# Mutating a nanobody against an Enterobacterales helix-turn-helix protein

The surface covered by this nanobody was a largely nonpolar patch on a helix-turn-helix domain-containing protein from Enterobacterales. Its helices presented tyrosine, leucine, methionine and threonine side chains, bordered by more polar loops.

Target sequence: MSTSYDEKLKAIRKAEGLTQAQLSDLTGIGLSTIKNYETKLKDVGLSVIEKVLSVPKLQKYTLWLMTDQTAPESGQVAPASEFFDTDSKRQKSGA

Starting nanobody (VHH): QVQLQESGGGLVQAGGSLRLSCAASGTTSILLAMGWYRQAPGKEREFVATIFIKGLTVYADSVKGRFTISRDNAKNTVYLQMNSLKPEDTAVYYCAVTDLDNPGVLYWGQGTQVTVSS

The predicted pose of the binder on its target:
Amino acid sequence: MSTSYDEKLKAIRKAEGLTQAQLSDLTGIGLSTIKNYETKLKDVGLSVIEKVLSVPKLQKYTLWLMTDQTAPESGQVAPASEFFDTDSKRQKSGA
Amino acid sequence: QVQLQESGGGLVQAGGSLRLSCAASGTTSILLAMGWYRQAPGKEREFVATIFIKGLTVYADSVKGRFTISRDNAKNTVYLQMNSLKPEDTAVYYCAVTDLDNPGVLYWGQGTQVTVSS
């Protein structure tokens, strides 16, 4: 099962304990842009993805963000399931 | 429909080198990530390496320092340079790509056999 980029980026923000404003400061993504994709008003574009992956502390999510795959033995992880919205991850985590 | 054409596999002695290529066609979308996975007989498919459109790379620990991934965005082609090959690198290697317009969808090639003899 795949998760949209906006859902994945929100899960990363929550897992890192960041407010939308803190994520904006850390990545250089405009605050309104973050609000728009987290409320599904706009799709996530390439520039948003590039800005997130330019931050070293967020690079551990790179493989998962792009491909839905993880490689924990290689330091590539997904956010813990508790940082996802409850509707999909906990019901479908084995698929 | 995205079509992936892999090449460069074969038989090589341990310590040798191979270069895999995978050309993507059949899409107008931006290919966000291009990469390689491998599957040895009786084992699960495992991640090898991926490269993102702006050049960020991720490698499995088992191949770091021996394998180098690169891409040519003008040709929508990804390369895997495999040096210092070991018998445990023997597997079918699959090209895998994602595009920006279909999040969470990973498109797979048909695979190319790499066999490393001792």
């Amino acid at each position: 099962m795949s998760t949209s980029y906006d859902e994945k980026l929100k899960a990363i923000r929550k897992a890192e304990g960041l407010t939308q404003a803190q994520l904006s400061d850390l990545t250089g993504i405009g605050l309104s842009t973050i609000k728009n994709y987290e409320t599904k008003l706009k799709d996530v574009g390439l520039s948003v993805i590039e800005k997130v992956l330019s931050v070293p502390k967020l690079q551990k999510y790179t493989l998962w963000l792009m491909t839905d795959q993880t490689a924990p033995e290689s330091g590539q992880v997904a956010p813990a399931s508790e940082f996802f919205d409850t509707d999909s991850k906990r019901q479908k985590s084995g698929a | 429909q995205v079509q992936l054409q892999e090449s460069g596999g074969g038989l090589v002695q341990a310590g040798g080198s191979l270069r895999l290529s995978c050309a993507a066609s059949g899409t107008t979308s931006i290919l966000l990530a291009m990469g390689w996975y491998r599957q040895a007989p009786g084992k699960e498919r495992e991640f090898v390496a991926t490269i993102f459109i702006k050049g960020l790379t991720v490698y499995a620990d088992s191949v770091k320092g021996r394998f180098t991934i690169s891409r040519d965005n003008a040709k929508n082609t990804v390369y895997l340079q495999m040096n210092s090959l070991k018998p445990e690198d023997t597997a079918v290697y699959y090209c895998a790509v994602t595009d920006l317009d279909n999040p969470g969808v990973l498109y797979w090639g048909q695979g190319t056999q790499v066999t490393v003899s001792s």

All structures and outcomes were computed, with no laboratory measurement behind them. Each variant was built on, and compared with, the best design so far, called the working design. Mutations always refer to the nanobody, and numbering runs sequentially along each chain rather than by an antibody scheme.

## Phe52Met + Val58Phe

In CDR2, Phe52 lay against target Thr62 and Met66, and Val58 against Thr62 and Gln76. The variant ranked worse. Met52 touched target Leu53 and Met66, Phe58 kept only Thr62, and framework Asp61 stopped packing against target Ser74. Either the lost ring at 52 or the added bulk at 58 could have been responsible.

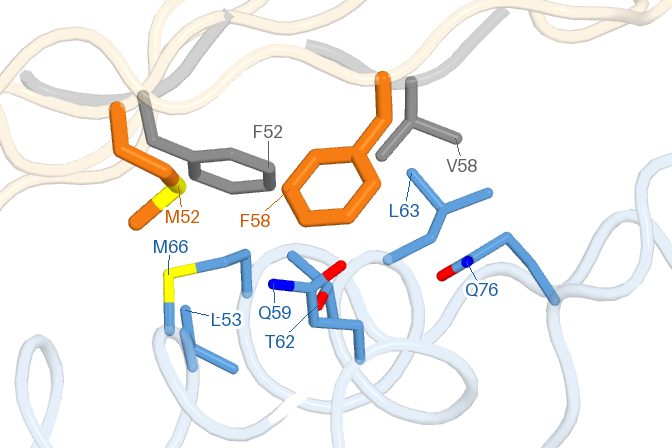
Phe52Met + Val58Phe near target Leu53, Thr62, Met66 and Gln76, with old side chains gray, new ones orange and target residues blue. Only one of the repeated predictions is pictured each time, with dashes for its possible hydrogen bonds; the discussion ignores those that don't recur across predictions.

## Pro103Val

Pro103 in CDR3 rested on target Tyr5. Valine here was expected to reduce affinity. It kept Tyr5 and reached target Lys8, but nanobody Asp61 and Thr98 lost their packing against Ser74 and Thr67, respectively. Proline restricts the backbone, so replacing it may have loosened the loop.

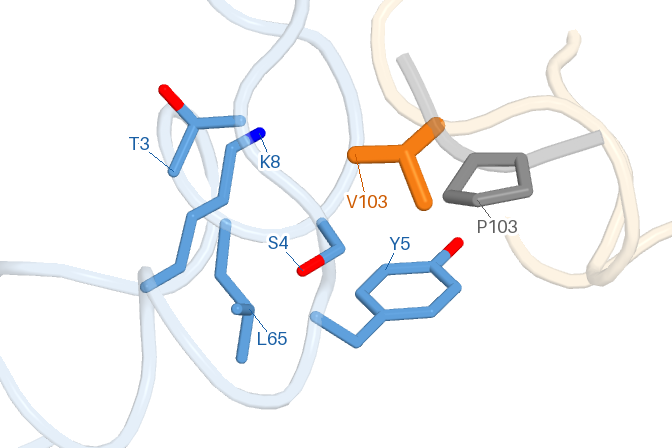
Pro103Val beside target Tyr5 and Lys8.

## Leu32Ser

Leu32 in CDR1 spanned target Tyr5 and Met66. The serine variant underperformed in silico. Ser32 only grazed those residues, and the packing of nanobody Asp61 and Thr98 was again lost. A short polar side chain probably left this hydrophobic space underfilled.

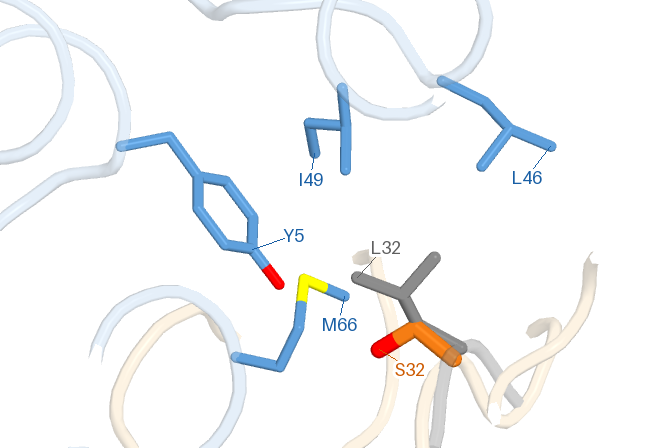
Leu32Ser among target Tyr5, Leu46, Ile49 and Met66.

## Phe52Asp

This mutation replaced the CDR2 ring lying on target Thr62 and Met66 with a carboxylate. It was strongly disfavored by the calculation, which found no reliable binding arrangement. Burying a charge against mostly nonpolar side chains would be costly, as would losing the ring's packing.

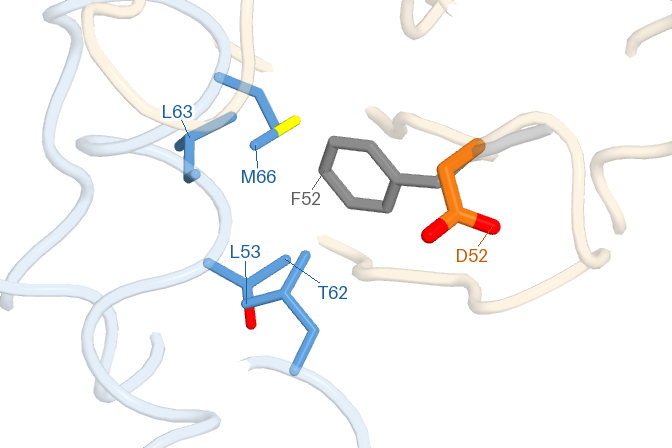
Phe52Asp overlaid on the working design's pose, with target Leu53, Thr62, Leu63 and Met66.

## Leu56Phe + Leu106Met

Leu56 in CDR2 contacted target Leu53 and Thr62, while Leu106 in CDR3 contacted Thr67 and Gln69. The variant ranked about the same and was not kept. Phe56 exchanged Leu53 for Gln59, and Met106 retained only Thr67. Elsewhere, gains such as nanobody Ile30 on target Leu46 and a backbone hydrogen bond between nanobody Tyr59 and target Ser74 may have offset losses such as Val58 leaving Thr62.

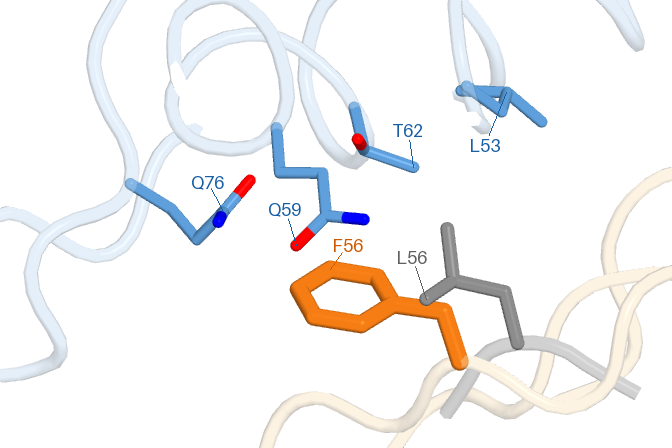
Leu56Phe near target Leu53, Gln59 and Thr62.

## Leu100Gly + Gly104Arg

Within CDR3, Leu100 leaned on target Leu46, and Gly104 brushed Ser2 and Asp68. The pair made a far poorer predicted binder, with no dependable placement on the target. Removing a hydrophobic side chain and replacing a flexible glycine with bulky arginine were both plausible causes.

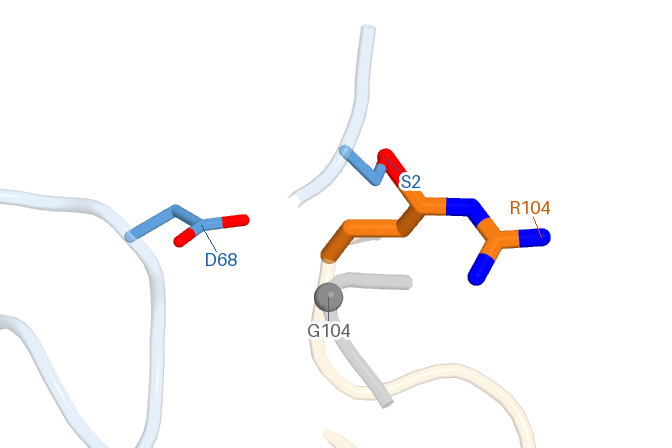
Gly104Arg beside target Ser2 and Asp68.

## Leu32Gln + Pro103Ser

Both original residues touched target Tyr5, and Leu32 also met Met66. This variant ranked far worse and gave no trustworthy complex. Making both neighbors of the tyrosine polar may have deprived its ring of nonpolar cover, although their contributions could not be separated.

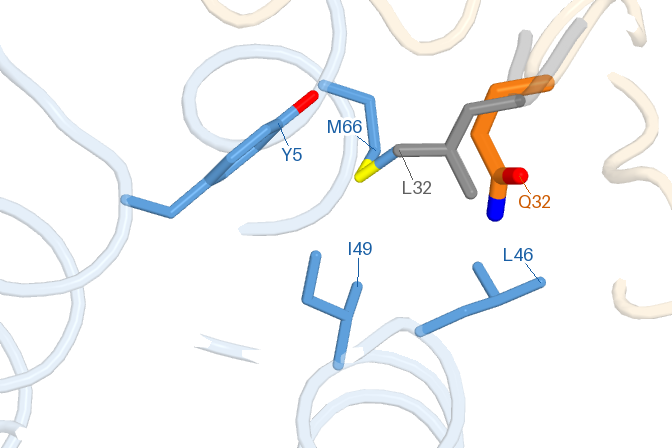
Leu32Gln with target Tyr5, Leu46, Ile49 and Met66.

## Phe52Tyr + Pro103Tyr

Tyrosines replaced Phe52, which covered target Thr62 and Met66, and Pro103, which sat on Tyr5. The calculation heavily disfavored the combination and could not settle on a pose. A buried hydroxyl at 52 or a large ring in place of the loop's proline could each have disturbed the fit.

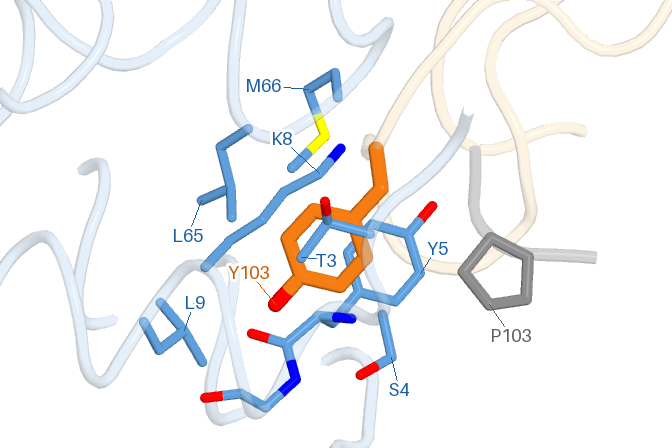
Pro103Tyr overlaid on the working design's pose, near target Tyr5, Lys8, Leu65 and Met66.

## Val58Phe + Gly104Asn

Val58 touched target Thr62 and Gln76, whereas Gly104 made only glancing contact with Ser2 and Asp68. Together the mutations were expected to reduce affinity sharply, and the docking was uncertain. Both Gly104 replacements had now accompanied large setbacks, suggesting a need for glycine's backbone freedom, but neither was tested alone.

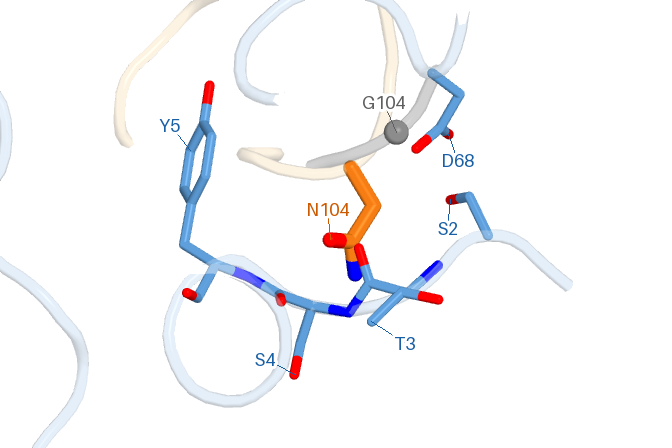
Gly104Asn near target Ser2, Tyr5 and Asp68.

## Thr98Gln + Asp99Leu

In CDR3, Thr98 sat against target Thr67, and Asp99 scarcely reached Tyr5. The variant was a poorer predicted binder. Gln98 left Thr67, hydrogen-bonded to Tyr5 and touched Met66, while Leu99 remained marginal. The new bond apparently did not make up for losing the threonine's fit or the aspartate.

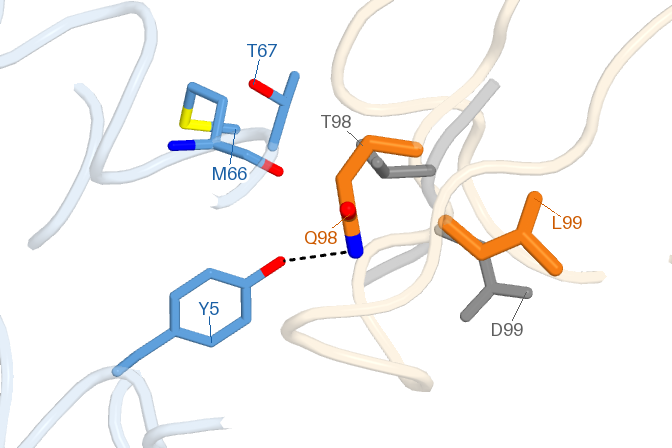
Thr98Gln + Asp99Leu with target Tyr5, Met66 and Thr67.

## Leu32Asn

Asparagine, similar in size but polar, replaced the leucine between target Tyr5 and Met66. The calculation disfavored it. Asn32 hydrogen-bonded to Tyr5 but no longer packed against either residue, and nanobody Asp61 lost both its backbone hydrogen bond and its packing with target Ser74. Nonpolar contact seemed more valuable here than a polar bond.

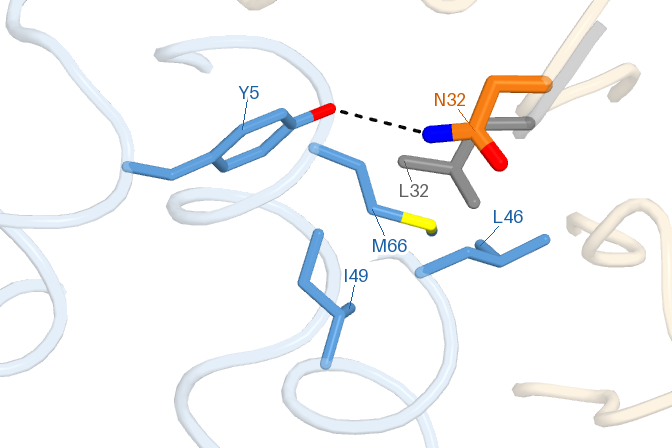
Leu32Asn near target Tyr5 and Met66.

## Leu56Ile

Leu56, against target Leu53 and Thr62, was changed to its isomer. The variant ranked better and became the working design. Ile56 packed against Leu53 alone, so the contacts did not explain the gain. Its β-branched side chain may have steadied the local backbone.

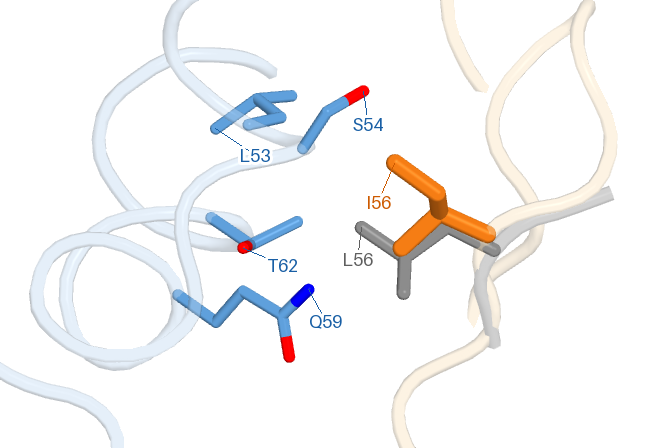
Leu56Ile with target Leu53, Ser54, Gln59 and Thr62.

## Pro103Val with Ile56 in place

Pro103 still rested on target Tyr5 when valine was introduced into the updated design. The variant underperformed by a wide margin in silico. Val103 also touched Tyr5, which pointed toward proline's particular shape or backbone constraint as the missing feature.

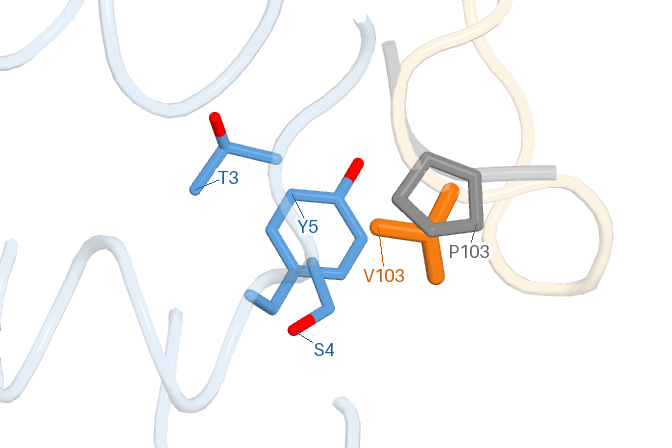
Pro103Val beside target Thr3, Ser4 and Tyr5.

## Thr57Ile + Leu100Phe

Thr57 in CDR2 had no consistent target contact, and Leu100 now touched target Tyr5 as well as Leu46. The pair was expected to enhance affinity and joined Ile56 in the working design. Phe100 kept both partners and extended to Gly45 and Ile49, while Ile57 still made no stable contact. Fuller coverage of the hydrophobic patch by the ring was a plausible reason, but an indirect contribution from Ile57 could not be excluded.

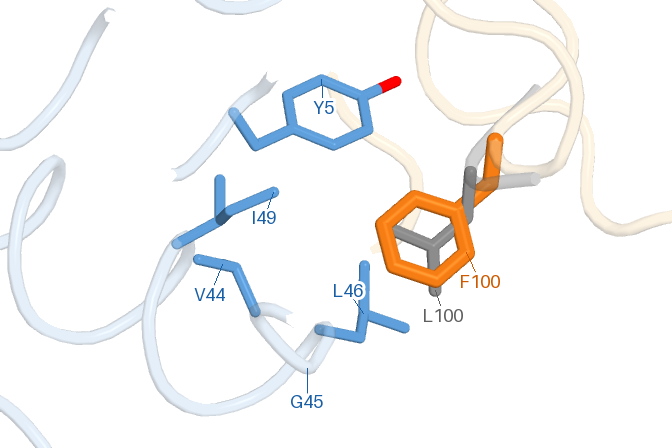
Leu100Phe among target Tyr5, Val44, Gly45, Leu46 and Ile49.

## Leu32Val

This mutation shortened the side chain bridging target Tyr5 and Met66 while keeping it nonpolar. It ranked much worse. Val32 reached only Met66. Nanobody Ala33 lost Met66, Thr50 lost target Leu63, and Phe52 shifted from target Ile49 toward Thr62. Taken with the polar replacements, this suggested that the position needed both leucine's reach and its hydrophobicity.

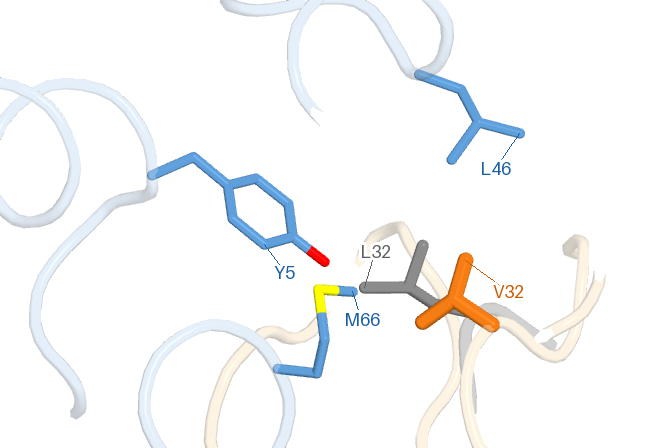
Leu32Val with target Tyr5, Leu46 and Met66.

## Ala33Leu + Ile53Leu

Ala33 in CDR1 touched target Met66, and Ile53 in CDR2 touched Leu46. The result was a much poorer predicted binder. Leu33 stayed on Met66, while Leu53 moved to Glu50. Nanobody Tyr37 gained a hydrogen bond to target Gln69, but Leu32 lost Tyr5, Thr50 lost Leu63, and Thr98 lost a hydrogen bond to the Met66 backbone. Extra bulk at 33 may have displaced its neighbors, though the change at 53 could also have mattered.

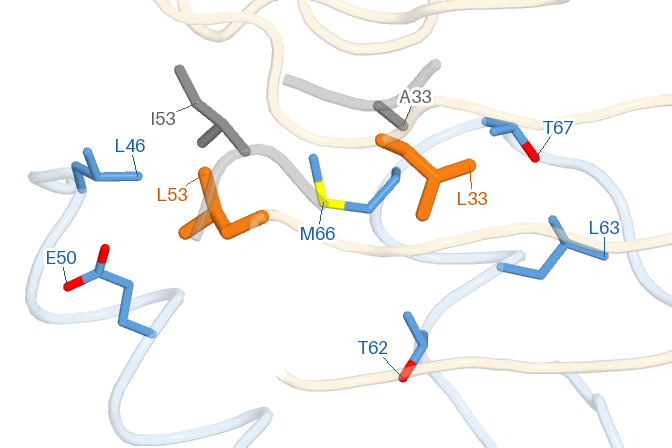
Ala33Leu + Ile53Leu near target Leu46, Glu50 and Met66.

## Val58Ile

Isoleucine added one carbon to the valine lying on target Thr62 and Gln76. The calculation strongly disfavored it. Ile58 kept the same partners, leaving no obvious explanation in the contacts. Limited room would fit both this result and the earlier Phe58 variants.

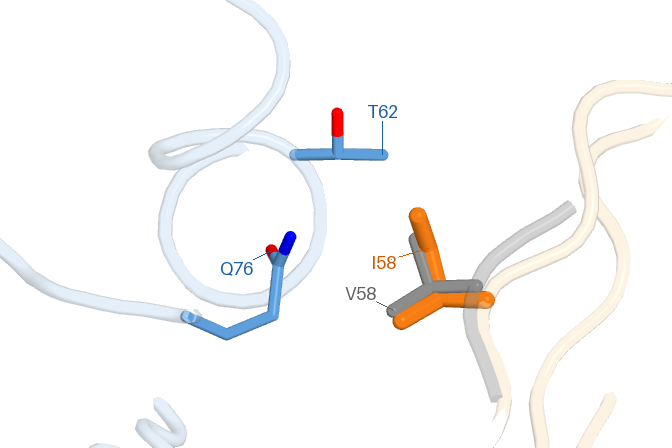
Val58Ile against target Thr62 and Gln76.

## Pro103Val with Ile56, Ile57 and Phe100 in place

Pro103 now shared target Tyr5 with Phe100. Replacing it with valine was expected to reduce affinity substantially. Val103 touched Tyr5 and Lys8 and formed a backbone hydrogen bond with target Ser2. However, nanobody Ala33 lost Met66, and Phe52 traded target Ile49 and Glu50 for Thr62. The proline may have helped seat the other loops as well as its own.

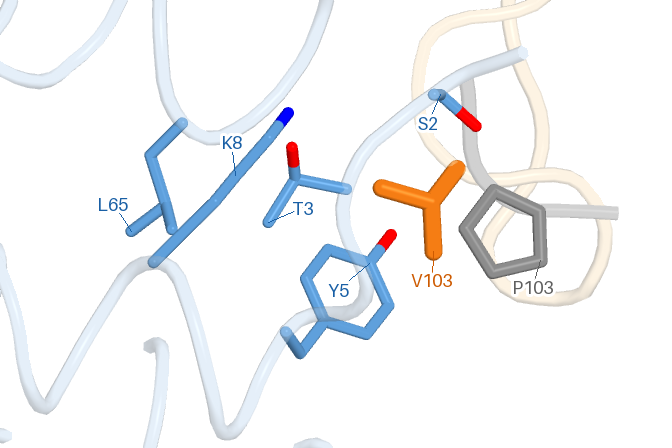
Pro103Val near target Ser2, Tyr5 and Lys8.

## Phe52Ala

In the working design, Phe52 lay among target Leu46, Ile49, Glu50 and Met66. Cutting it back to alanine ranked far worse, and no credible complex emerged. Since no charge was introduced, the loss of the ring's packing alone seemed enough to undo the predicted interface.

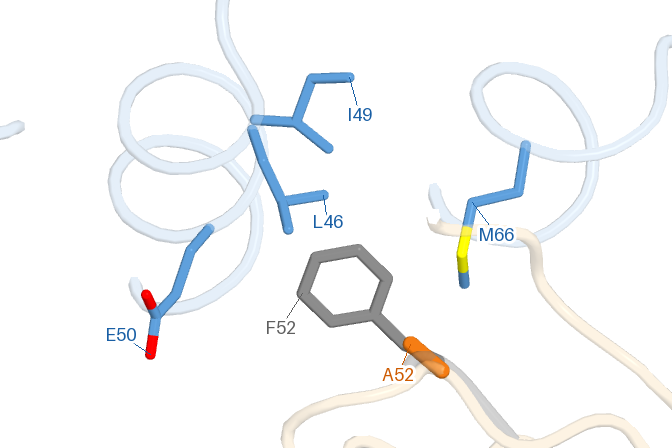
Phe52Ala overlaid on the working design's pose, with target Leu46, Ile49, Glu50 and Met66.

## The resulting design

The best design carried Leu56Ile + Thr57Ile + Leu100Phe. It ranked far better than the starting nanobody, and its interface was predicted with confidence.

Final sequence: QVQLQESGGGLVQAGGSLRLSCAASGTTSILLAMGWYRQAPGKEREFVATIFIKGIIVYADSVKGRFTISRDNAKNTVYLQMNSLKPEDTAVYYCAVTDFDNPGVLYWGQGTQVTVSS

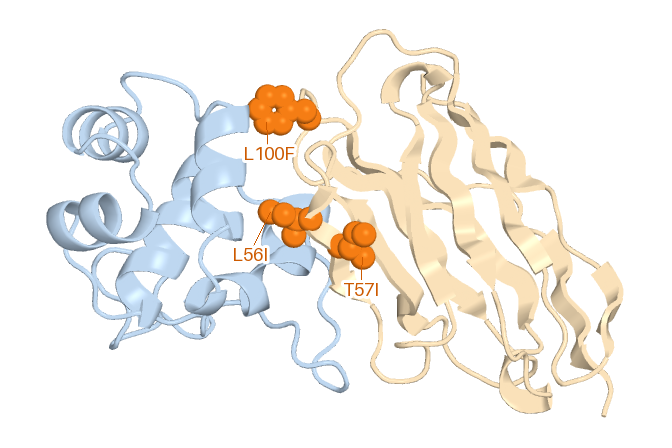
The whole final complex, with the target pale blue, the nanobody pale orange and side chains differing from the start as orange spheres.

## What the predictions favored for this target

The predictions favored closely fitted nonpolar side chains over target Tyr5, Leu46, Ile49 and Met66. On the nanobody, that meant leucine at 32 to bridge Tyr5 and Met66, phenylalanine at 52 to span the neighboring helices, and proline at 103 against Tyr5. Phenylalanine at 100 extended this coverage, although it was only tested together with Ile57. Toward the edge, isoleucine at 56 suited target Leu53, and compact valine at 58 suited Thr62 and Gln76.

Nanobody Ala33, Ile53, Thr98 and Gly104 were best retained, on the weaker evidence of paired mutations. The modelled interface also drew on framework Phe47 against target Leu63 and Ala71, Leu106 against Thr67 and Gln69, and hydrogen bonds involving the backbone between Thr98 and target Met66 and between Asp61 and target Ser74.

The changes to avoid were polar or smaller residues at 32 and 52, added bulk at 58, and loss of the proline at 103. New hydrogen bonds did not rescue predicted affinity in variants that gave up hydrophobic packing to make them.